A minibinder on the strand and loop face of a prophage protein

The binder covers a mixed surface on its target, a prophage protein whose sequence may be one domain of a larger chain. Exposed strands supply a nonpolar floor with some polar backbone, and the surrounding loops add greasy side chains, acidic residues and an arginine. The binder is a 93-residue minibinder built from helices. No laboratory measurement stands behind this account: the structures are computed, and each effect was called from a structure prediction model's own score for the interface.

Target sequence: MTTITKERIELFIKYPLENGLTRGEQMELARIALASLEREQIRHEHAKWSDSTFGCVGPIGPLKHLSKEALEAAAEPDDLSEWADMQFLLWDAQRRAGISDAEITAAMEDKLKINMKRQWPEPKDGEPRLHIKEPGNSPVTPDGWISCSERMPKKNQNVLISVNFDSDLVEPLICSARNTGSTFRRGQATIKPGNGIEQATHWMPLPEPPQQDGK

Starting binder sequence: GDDPDDSPYVRYMKRYLRRNLNRLDRARRRMLARAAGGDEEAARKAAKYARIIAFLQAELAEAESGDRSQYLIDPHELSKLSPPELAAYLRNQ

Predicted starting complex, target first:
Amino acid sequence: MTTITKERIELFIKYPLENGLTRGEQMELARIALASLEREQIRHEHAKWSDSTFGCVGPIGPLKHLSKEALEAAAEPDDLSEWADMQFLLWDAQRRAGISDAEITAAMEDKLKINMKRQWPEPKDGEPRLHIKEPGNSPVTPDGWISCSERMPKKNQNVLISVNFDSDLVEPLICSARNTGSTFRRGQATIKPGNGIEQATHWMPLPEPPQQDGK
Amino acid sequence: GDDPDDSPYVRYMKRYLRRNLNRLDRARRRMLARAAGGDEEAARKAAKYARIIAFLQAELAEAESGDRSQYLIDPHELSKLSPPELAAYLRNQ
């Protein structure tokens, strides 16, 4: 039994009388269609459950959850339940971001071409694969945010902080603060650095105020 | 209320806080209804939302009281930017 090609299917669609499908080809297409319909049914049922359980939220929470789930799957790569959880989280994040399957397929085609042209280091099993970057690039974080877990600002430094609520309902709060040494102060509020609820995960330095006259 | 003299920073903060307080209040009420039916996970979610509501209410009171949090930003240049605009500006420096 031969594997039917995209080109063969396109010819049948365009000129069905001249390109009639064999019974074997019909059976192969039926099996492909059935698998697709079963997958879409599961995807749809999950979407309904996700809306009823989590409500009207964006994609950031599912994406953060997916990051945690990927580490769990890496620890247990033979566990199909970990793989299923990742697939559900990715589907849900994509749907909540408003990205269609056609849009992501086009983006994947473009990204594949780019990645195939890049240089990649010799792989090390169990480690992330990162492409080789242009020489001379500074090691600066892409978004300019500094993780509190990597480096804290100086005592009394004015900063912009990102406060996490560990909830899909609430985007992180971006606000100004002063580092008191081990905490951030905002008026009467004290905000701890960390990854917990109501804690600052990241910061950016704020410019110093302009100098007052005669100095 | 929306004070026409609010800086873009204060205006963004008030809008962010009010929007999320409304969203959290609706979600908390839904979770309390489920908890009344015996859903223990919903009870835990309701308690979590109540904690976040208290935090955001304190931040809203600070934003409405005036300028103390603004001492941390140069009012001539940076108070003209909302916090997300400020982050974008700093990233490009």

In the starting model, helix 1 of the binder lies along target residues 169 to 176. Binder Tyr9, Tyr16 and Arg23 hydrogen-bond to the target's backbone there, while Arg19 and Arg23 form salt bridges with target Glu171. Helix 2 sets Phe55 and Leu56 against target Phe165, and pairs Lys48 with Asp166, Arg51 with Glu198 and Glu59 with Arg186. A loop and two short helices complete the contact, with Pro83 on target Ile174, Leu86 on Leu160 and Leu206, and Leu90 on Met204 and Pro207. This design is the first parent. Each mutant below is compared with the parent of its moment, and replaces it only if the model ranks it better.

Trial 1. The first mutant was F55E/P83L, with one change in helix 2 and one in helix 4. It is predicted to destabilize the complex strongly, and the parent was kept. In the parent, Phe55 packed against target Phe165, Ile191 and Glu198, and Pro83 against target Ile174. The model gave no pose for the mutant reliable enough to read new contacts from. Glu55 would put a negative charge beside target Glu198 and two nonpolar residues, which may be part of the problem, but the pair does not separate the two changes.

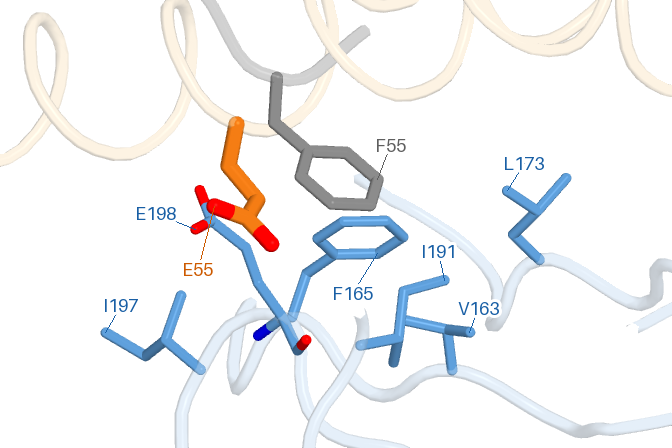
Close-up of F55E near target Phe165, Ile191, Ile197 and Glu198, with the old side chain in gray, the new one in orange and the target's residues in blue. Each close-up shows one of several predicted models, with close polar atoms joined by dashes; some don't hold up in repeat predictions, and the text doesn't count them.

Trial 2. L24M/I73N paired a change in helix 1 with one in the loop after helix 2. By the model, it is about as likely to bind as the parent, which stayed in place. Leu24 had packed on target Val170; Met24 kept that contact and added target Leu169. Ile73 had only grazed target Leu206, and Asn73 only grazed target Asn158. Leucine and methionine are both nonpolar and similar in size, which probably explains why so little changed at position 24.

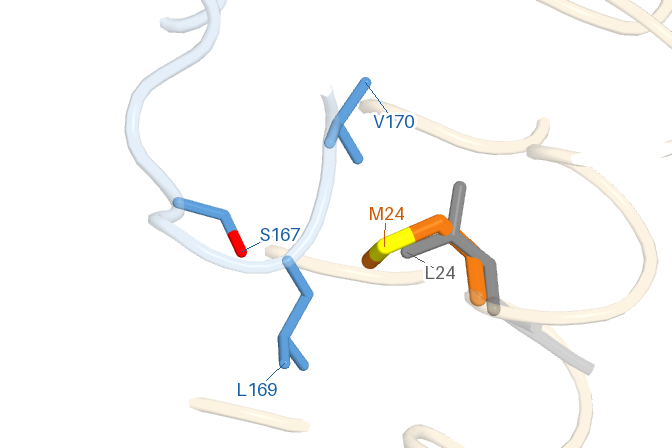
Close-up of L24M beside target Ser167, Leu169 and Val170.

Trial 3. I73E was a single change in the same loop. It is predicted to stabilize the complex, and it became the parent. Glu73 made no steady contact with the target, where Ile73 had made only a slight one. The pose shifted, so that binder Gln70 now packed on target Gly187 while Phe55 lost target Ile191. These contacts do not explain the gain.

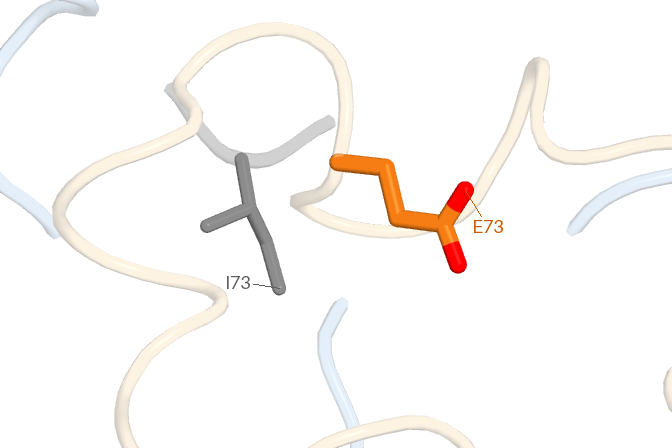
Close-up of I73E, where no target residue is close enough to be drawn.

Trial 4. F55I/E77I placed isoleucine in helix 2 and in helix 3. This mutant is more likely to bind than its parent, by the model, and was carried forward. Ile55 kept the contact with target Glu198 but gave up target Phe165. Ile77 packed on target Pro207, which Glu77 had not steadily touched. As the pose moved, Tyr12 gained packing on target Leu173 and a hydrogen bond to the backbone of Ile174, and Tyr9 gained packing on Cys175; Arg51 lost its salt bridge with Glu198. A nonpolar side chain at 77 plausibly suits the proline, though the two changes were never tested apart.

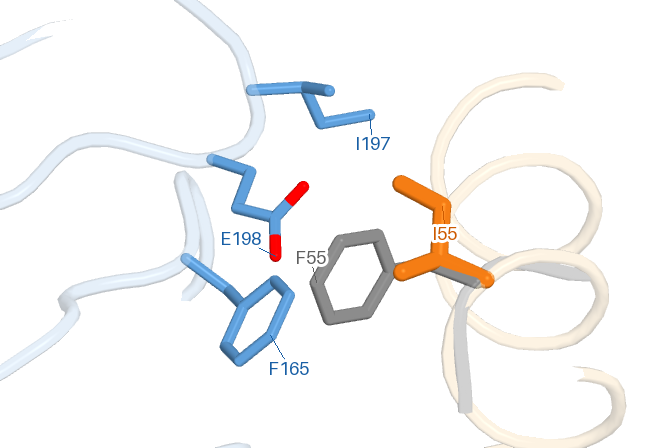
Close-up of F55I near target Phe165, Ile197 and Glu198.

Trial 5. A58I/Y71F changed helix 2 and the loop. The model ranks it level with the parent, which was retained. Neither Ala58 nor Ile58 touched the target steadily, and Tyr71 had only brushed target Arg186 and Gly187, a contact Phe71 did not keep. Three hydrogen bonds also disappeared: one from Tyr9 to Ser176, one between the backbones of Gln70 and target Gly187, and one from the backbone of Leu72 to Ser176. Since the ranking held, those three bonds may count for little by themselves.

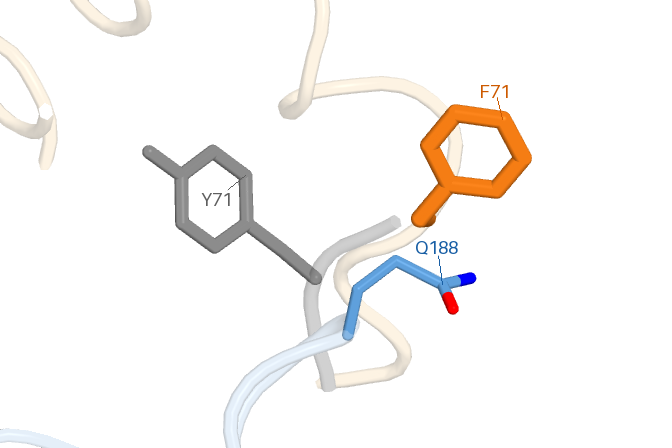
Close-up of Y71F near target Gln188.

Trial 6. Y49E, made alone in helix 2, is predicted to leave the stability of the complex essentially unchanged, so the parent stood. Tyr49 had packed on target Leu169, which Glu49 merely skimmed. Binder Lys48 also lost its hydrogen bond to the backbone of target Asp166. The likely inference is that Tyr49 contributes little that the model values.

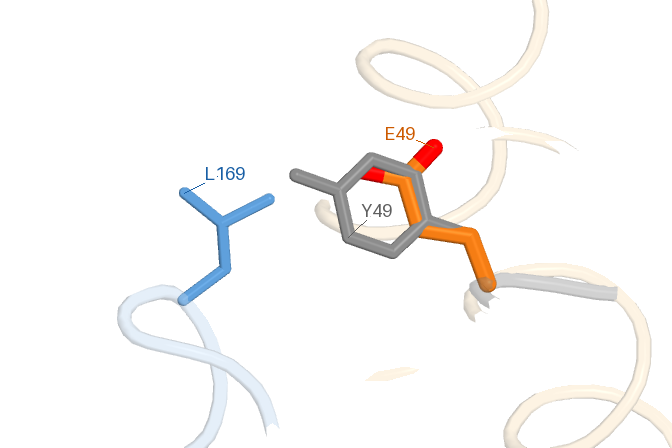
Close-up of Y49E beside target Leu169.

Trial 7. Y9F/Y71F removed a hydroxyl group from helix 1 and another from the loop. The mutant is much less likely to bind, by the model, and the parent remained. Phe9 still packed on target Cys175 and Ser176, but both of Tyr9's hydrogen bonds to Ser176, one of them to its backbone, were gone. Ile77 also lost target Pro207. Because Y71F had been tolerated alongside A58I, suspicion falls on Y9F, whose missing hydroxyl can no longer hydrogen-bond, though this pair alone does not prove it.

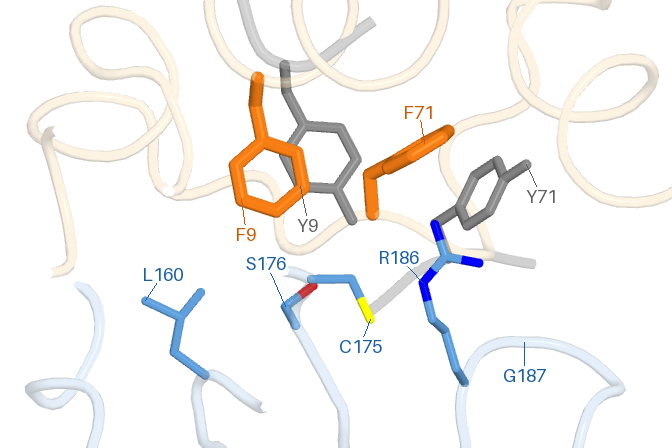
Close-up of Y9F and Y71F near target Leu160, Cys175, Ser176, Arg186 and Gly187.

Trial 8. Y71Q/P84M combined a loop change with one in helix 4. It is predicted to destabilize the complex, and did not displace the parent. Gln71 lost the faint touch on target Arg186 and Gly187, while Met84, like Pro84, only brushed target Ile174. The hydrogen bonds lost elsewhere were the same three that vanished in A58I/Y71F, which held its rank, so the contacts leave this drop unexplained.

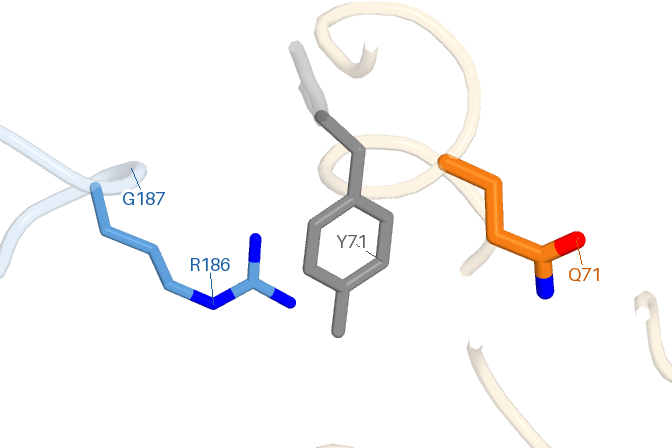
Close-up of Y71Q near target Arg186 and Gly187.

Trial 9. L24I/L86Y altered helix 1 and helix 4. The model makes this mutant less likely to bind, and the parent was kept. Ile24 held target Val170 but lost Leu169. Tyr86 made no steady contact, whereas Leu86 had packed on target Leu160 and Leu206. Ile77 and Ala87 also lost their contacts with target Pro207 and Trp145. The larger, more polar tyrosine may fit poorly where leucine sat, but the blame cannot be assigned with certainty.

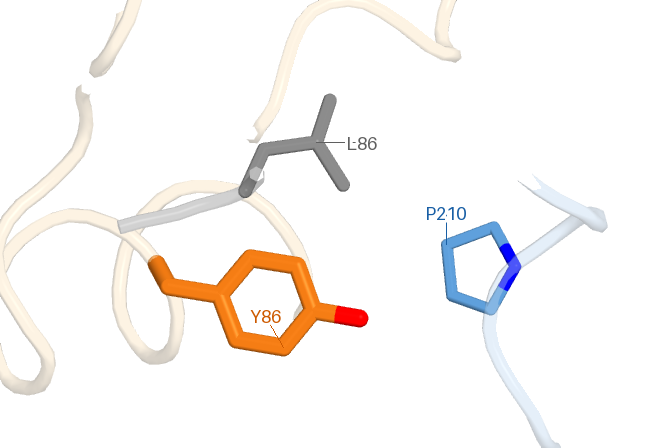
Close-up of L86Y near target Pro210.

Trial 10. P83F was a lone change in helix 4. It is predicted to destabilize the complex, leaving the parent in place. Pro83 had packed on target Ile174, and Phe83 found no steady contact. Tyr9 exchanged its hydrogen bonds to Ser176 for one to the backbone of Ile174. The bulk of phenylalanine probably does not fit in the space proline filled.

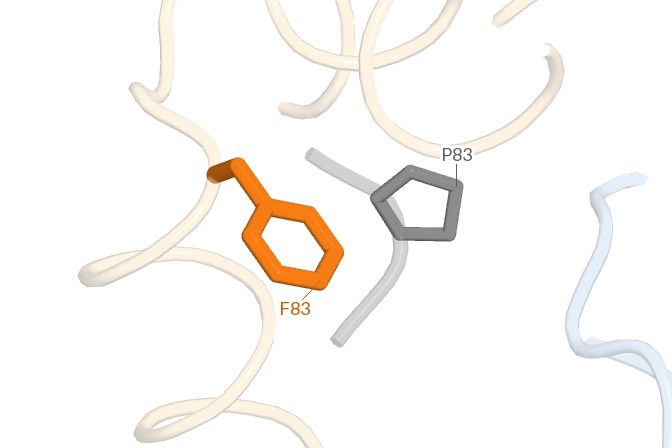
Close-up of P83F, where no target residue is close enough to be drawn.

Trial 11. L17S/E59N changed helix 1 and helix 2. The mutant is predicted to stabilize the complex and became the new parent. Neither Leu17 nor Ser17 steadily touched the target. Asn59 replaced Glu59's salt bridge to target Arg186 with a hydrogen bond, while Glu62 formed a salt bridge to the same arginine. Tyr16 also gained target Phe165, and Lys48 gained Ile197. Arg186 thus kept a negatively charged partner, which may have helped, but the pair does not show which change mattered.

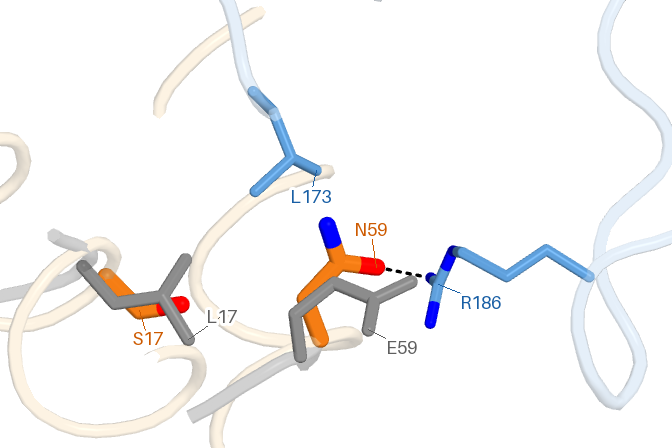
Close-up of L17S and E59N near target Leu173 and Arg186.

Trial 12. Y16I/I55N is far less likely to bind, by the model, and the parent was retained. Tyr16, in helix 1, had packed on target Phe165, Glu171, Pro172 and Leu173 and hydrogen-bonded to the backbone of Glu171; Ile16 kept only packing on Glu171. In helix 2, Asn55 held target Glu198 and added Ile197. Arg23 lost its hydrogen bond to the backbone of Leu169, and Glu62 its salt bridge to Arg186. Isoleucine has neither tyrosine's ring nor its hydroxyl, so Y16I is a likely contributor, though not an isolated one.

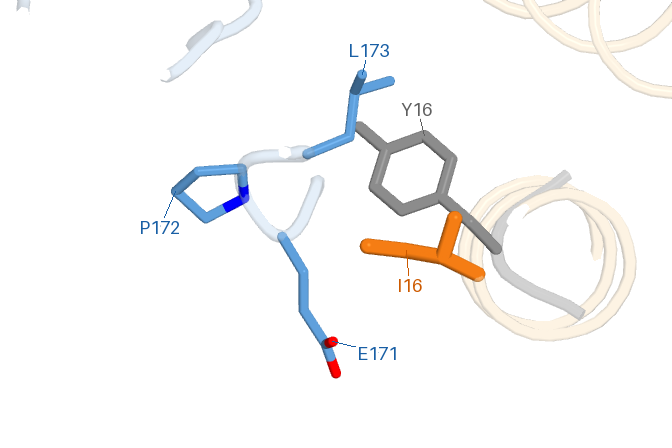
Close-up of Y16I near target Glu171, Pro172 and Leu173.

Trial 13. L56K/E73D joined a helix 2 change to a loop change. It is predicted to destabilize the complex severely, and the parent stayed. Leu56 had packed on target Phe165, while Glu73 had no steady contact to lose. The mutant's pose was too uncertain to interpret. A charged lysine facing a phenylalanine is a plausible cause, but E73D was not tested separately.

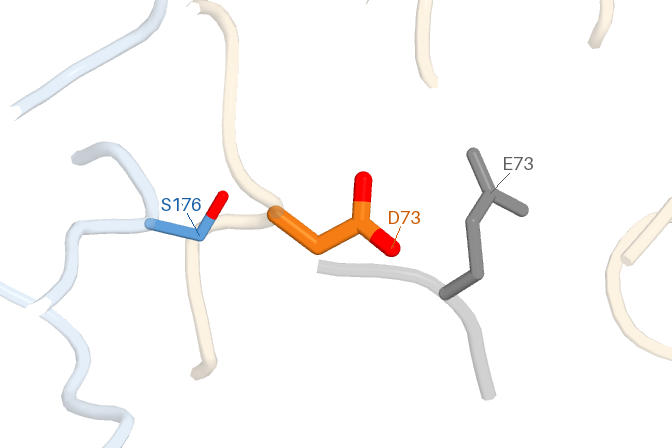
Close-up of E73D near target Ser176.

Trial 14. Y12Q/Q70M changed helix 1 and the loop. By the model, binding becomes much less likely, and the parent was not replaced. Tyr12 had packed on target Leu173 and hydrogen-bonded to the backbone of Ile174; Gln12 did neither steadily. Met70 only brushed target Gly187, where Gln70 had packed on Gly187 and Gln188. Glu62 lost its salt bridge to Arg186, and Pro83 lost Ile174. Glutamine lacks an aromatic ring to set against Leu173, which may account for part of the fall.

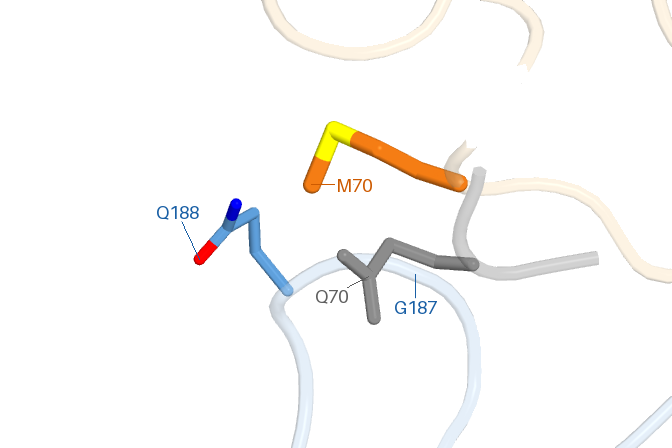
Close-up of Q70M near target Gly187 and Gln188.

Trial 15. P84F/R91F put two phenylalanines in helix 4. The mutant is predicted to destabilize the complex, and the parent held. Phe84 lost Pro84's light touch on target Ile174. Arg91 had packed on target Asp143, whereas Phe91 only grazed Trp145 and Met204. Pro83, Leu86 and Ala87 lost contacts with Ile174, Leu160 and Trp145 respectively. Phenylalanine cannot offer Asp143 a positive charge, a possible factor that this pair leaves unproven.

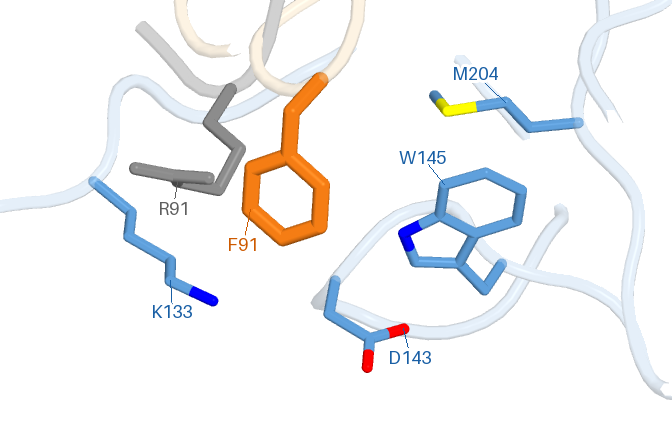
Close-up of R91F near target Lys133, Asp143, Trp145 and Met204.

Trial 16. Y12I/L24Q, both in helix 1, is much less likely to bind, by the model, so the parent remained. The parent's Tyr12 packed on target Leu173 and hydrogen-bonded to the backbone of Ile174, and its Leu24 packed on target Leu169 and Val170. No trustworthy pose emerged for the mutant. Ile12 has no hydroxyl for that hydrogen bond, and Gln24 is polar where the neighbors are nonpolar; either could contribute.

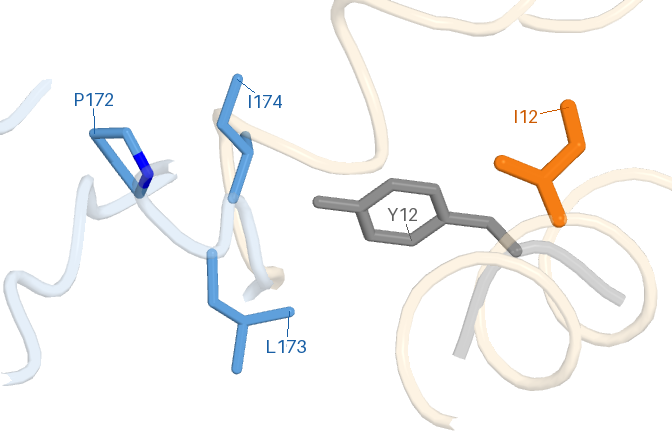
Close-up of Y12I near target Pro172, Leu173 and Ile174.

Trial 17. Y12F/N20R, again within helix 1, is predicted to destabilize the complex greatly, and the parent was kept. Tyr12 had the contacts just described, and Asn20 packed on target Val170 and hydrogen-bonded to Glu171. The mutant's contacts could not be read with confidence. Phe12 keeps the ring but loses the hydroxyl, and Arg20 is larger and charged, so the cause may lie in either change or both.

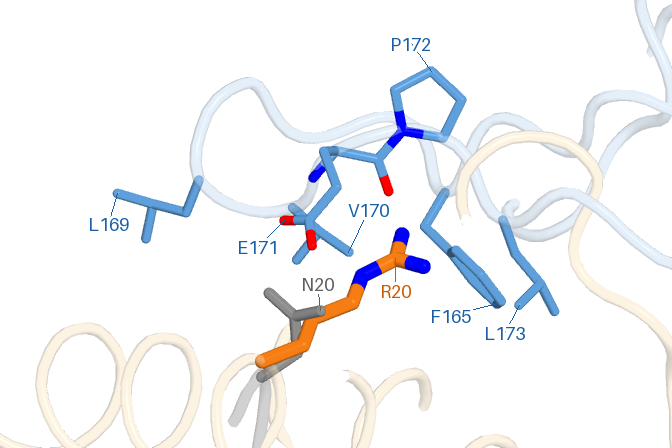
Close-up of N20R near target Phe165, Leu169, Val170, Glu171, Pro172 and Leu173.

Trial 18. Y9F/P83A changed helix 1 and helix 4. It is less likely to bind than the parent, by the model, and was not carried forward. Phe9 kept target Cys175 but lost its packing on Ser176 and both hydrogen bonds to that residue. Ala83 made no steady contact, where Pro83 had packed on Ile174 and Cys175. Ala87 and Leu90 also lost contacts with Trp145 and Met204. The missing hydroxyl and the smaller side chain at 83 may both matter.

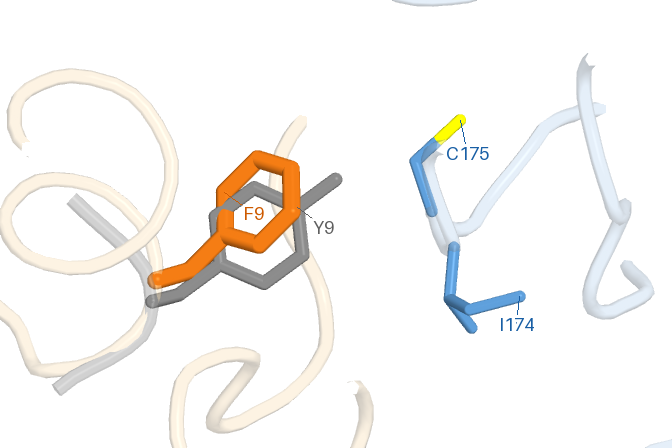
Close-up of Y9F near target Ile174 and Cys175.

The best design overall was therefore the L17S/E59N mutant, which also carries I73E, F55I and E77I. The model ranks it far above the starting design, with a confidently predicted interface.

Final binder sequence: GDDPDDSPYVRYMKRYSRRNLNRLDRARRRMLARAAGGDEEAARKAAKYARIIAILQANLAEAESGDRSQYLEDPHILSKLSPPELAAYLRNQ

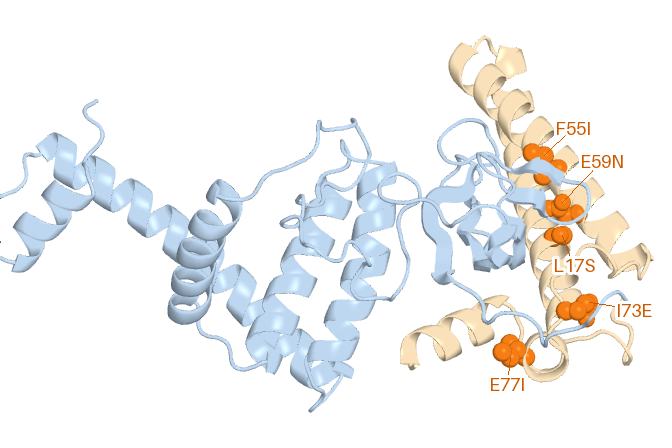
The whole final complex, with the target in pale blue, the binder in pale orange and the side chains that differ from the start shown as orange spheres.

What this target wants from a binder

The predictions favor a first helix that lays tyrosines along target residues 171 to 176. Positions 9, 12 and 16 each appear to need both an aromatic ring and a hydroxyl: every replacement tried there ranked lower, although always in company with another change. Position 24 should stay nonpolar. Methionine was tolerated there, while isoleucine and glutamine appeared only in pairs that ranked lower.

In helix 2, leucine at 56 suits target Phe165, and a lysine there is best avoided, with the caution that it was tested only in a pair. Isoleucine at 55 belongs to the favored design, whereas glutamate and asparagine there came in poorly ranked pairs. Asparagine at 59 with glutamate at 62 gives target Arg186 a suitable polar and acidic pairing. Position 49 seems free to vary.

In the loop, glutamate at 73 is favored for reasons the contacts do not reveal. Farther along, isoleucine at 77 meets target Pro207, leucine at 86 fits between Leu160 and Leu206, and arginine at 91 lies against Asp143. Proline at 83 is the clearest case in helix 4, since phenylalanine ranked lower there even as a lone change. The predictions therefore advise against bulk at 83, against losing the tyrosine hydroxyls of helix 1, and against placing charge on the nonpolar patch around Phe165.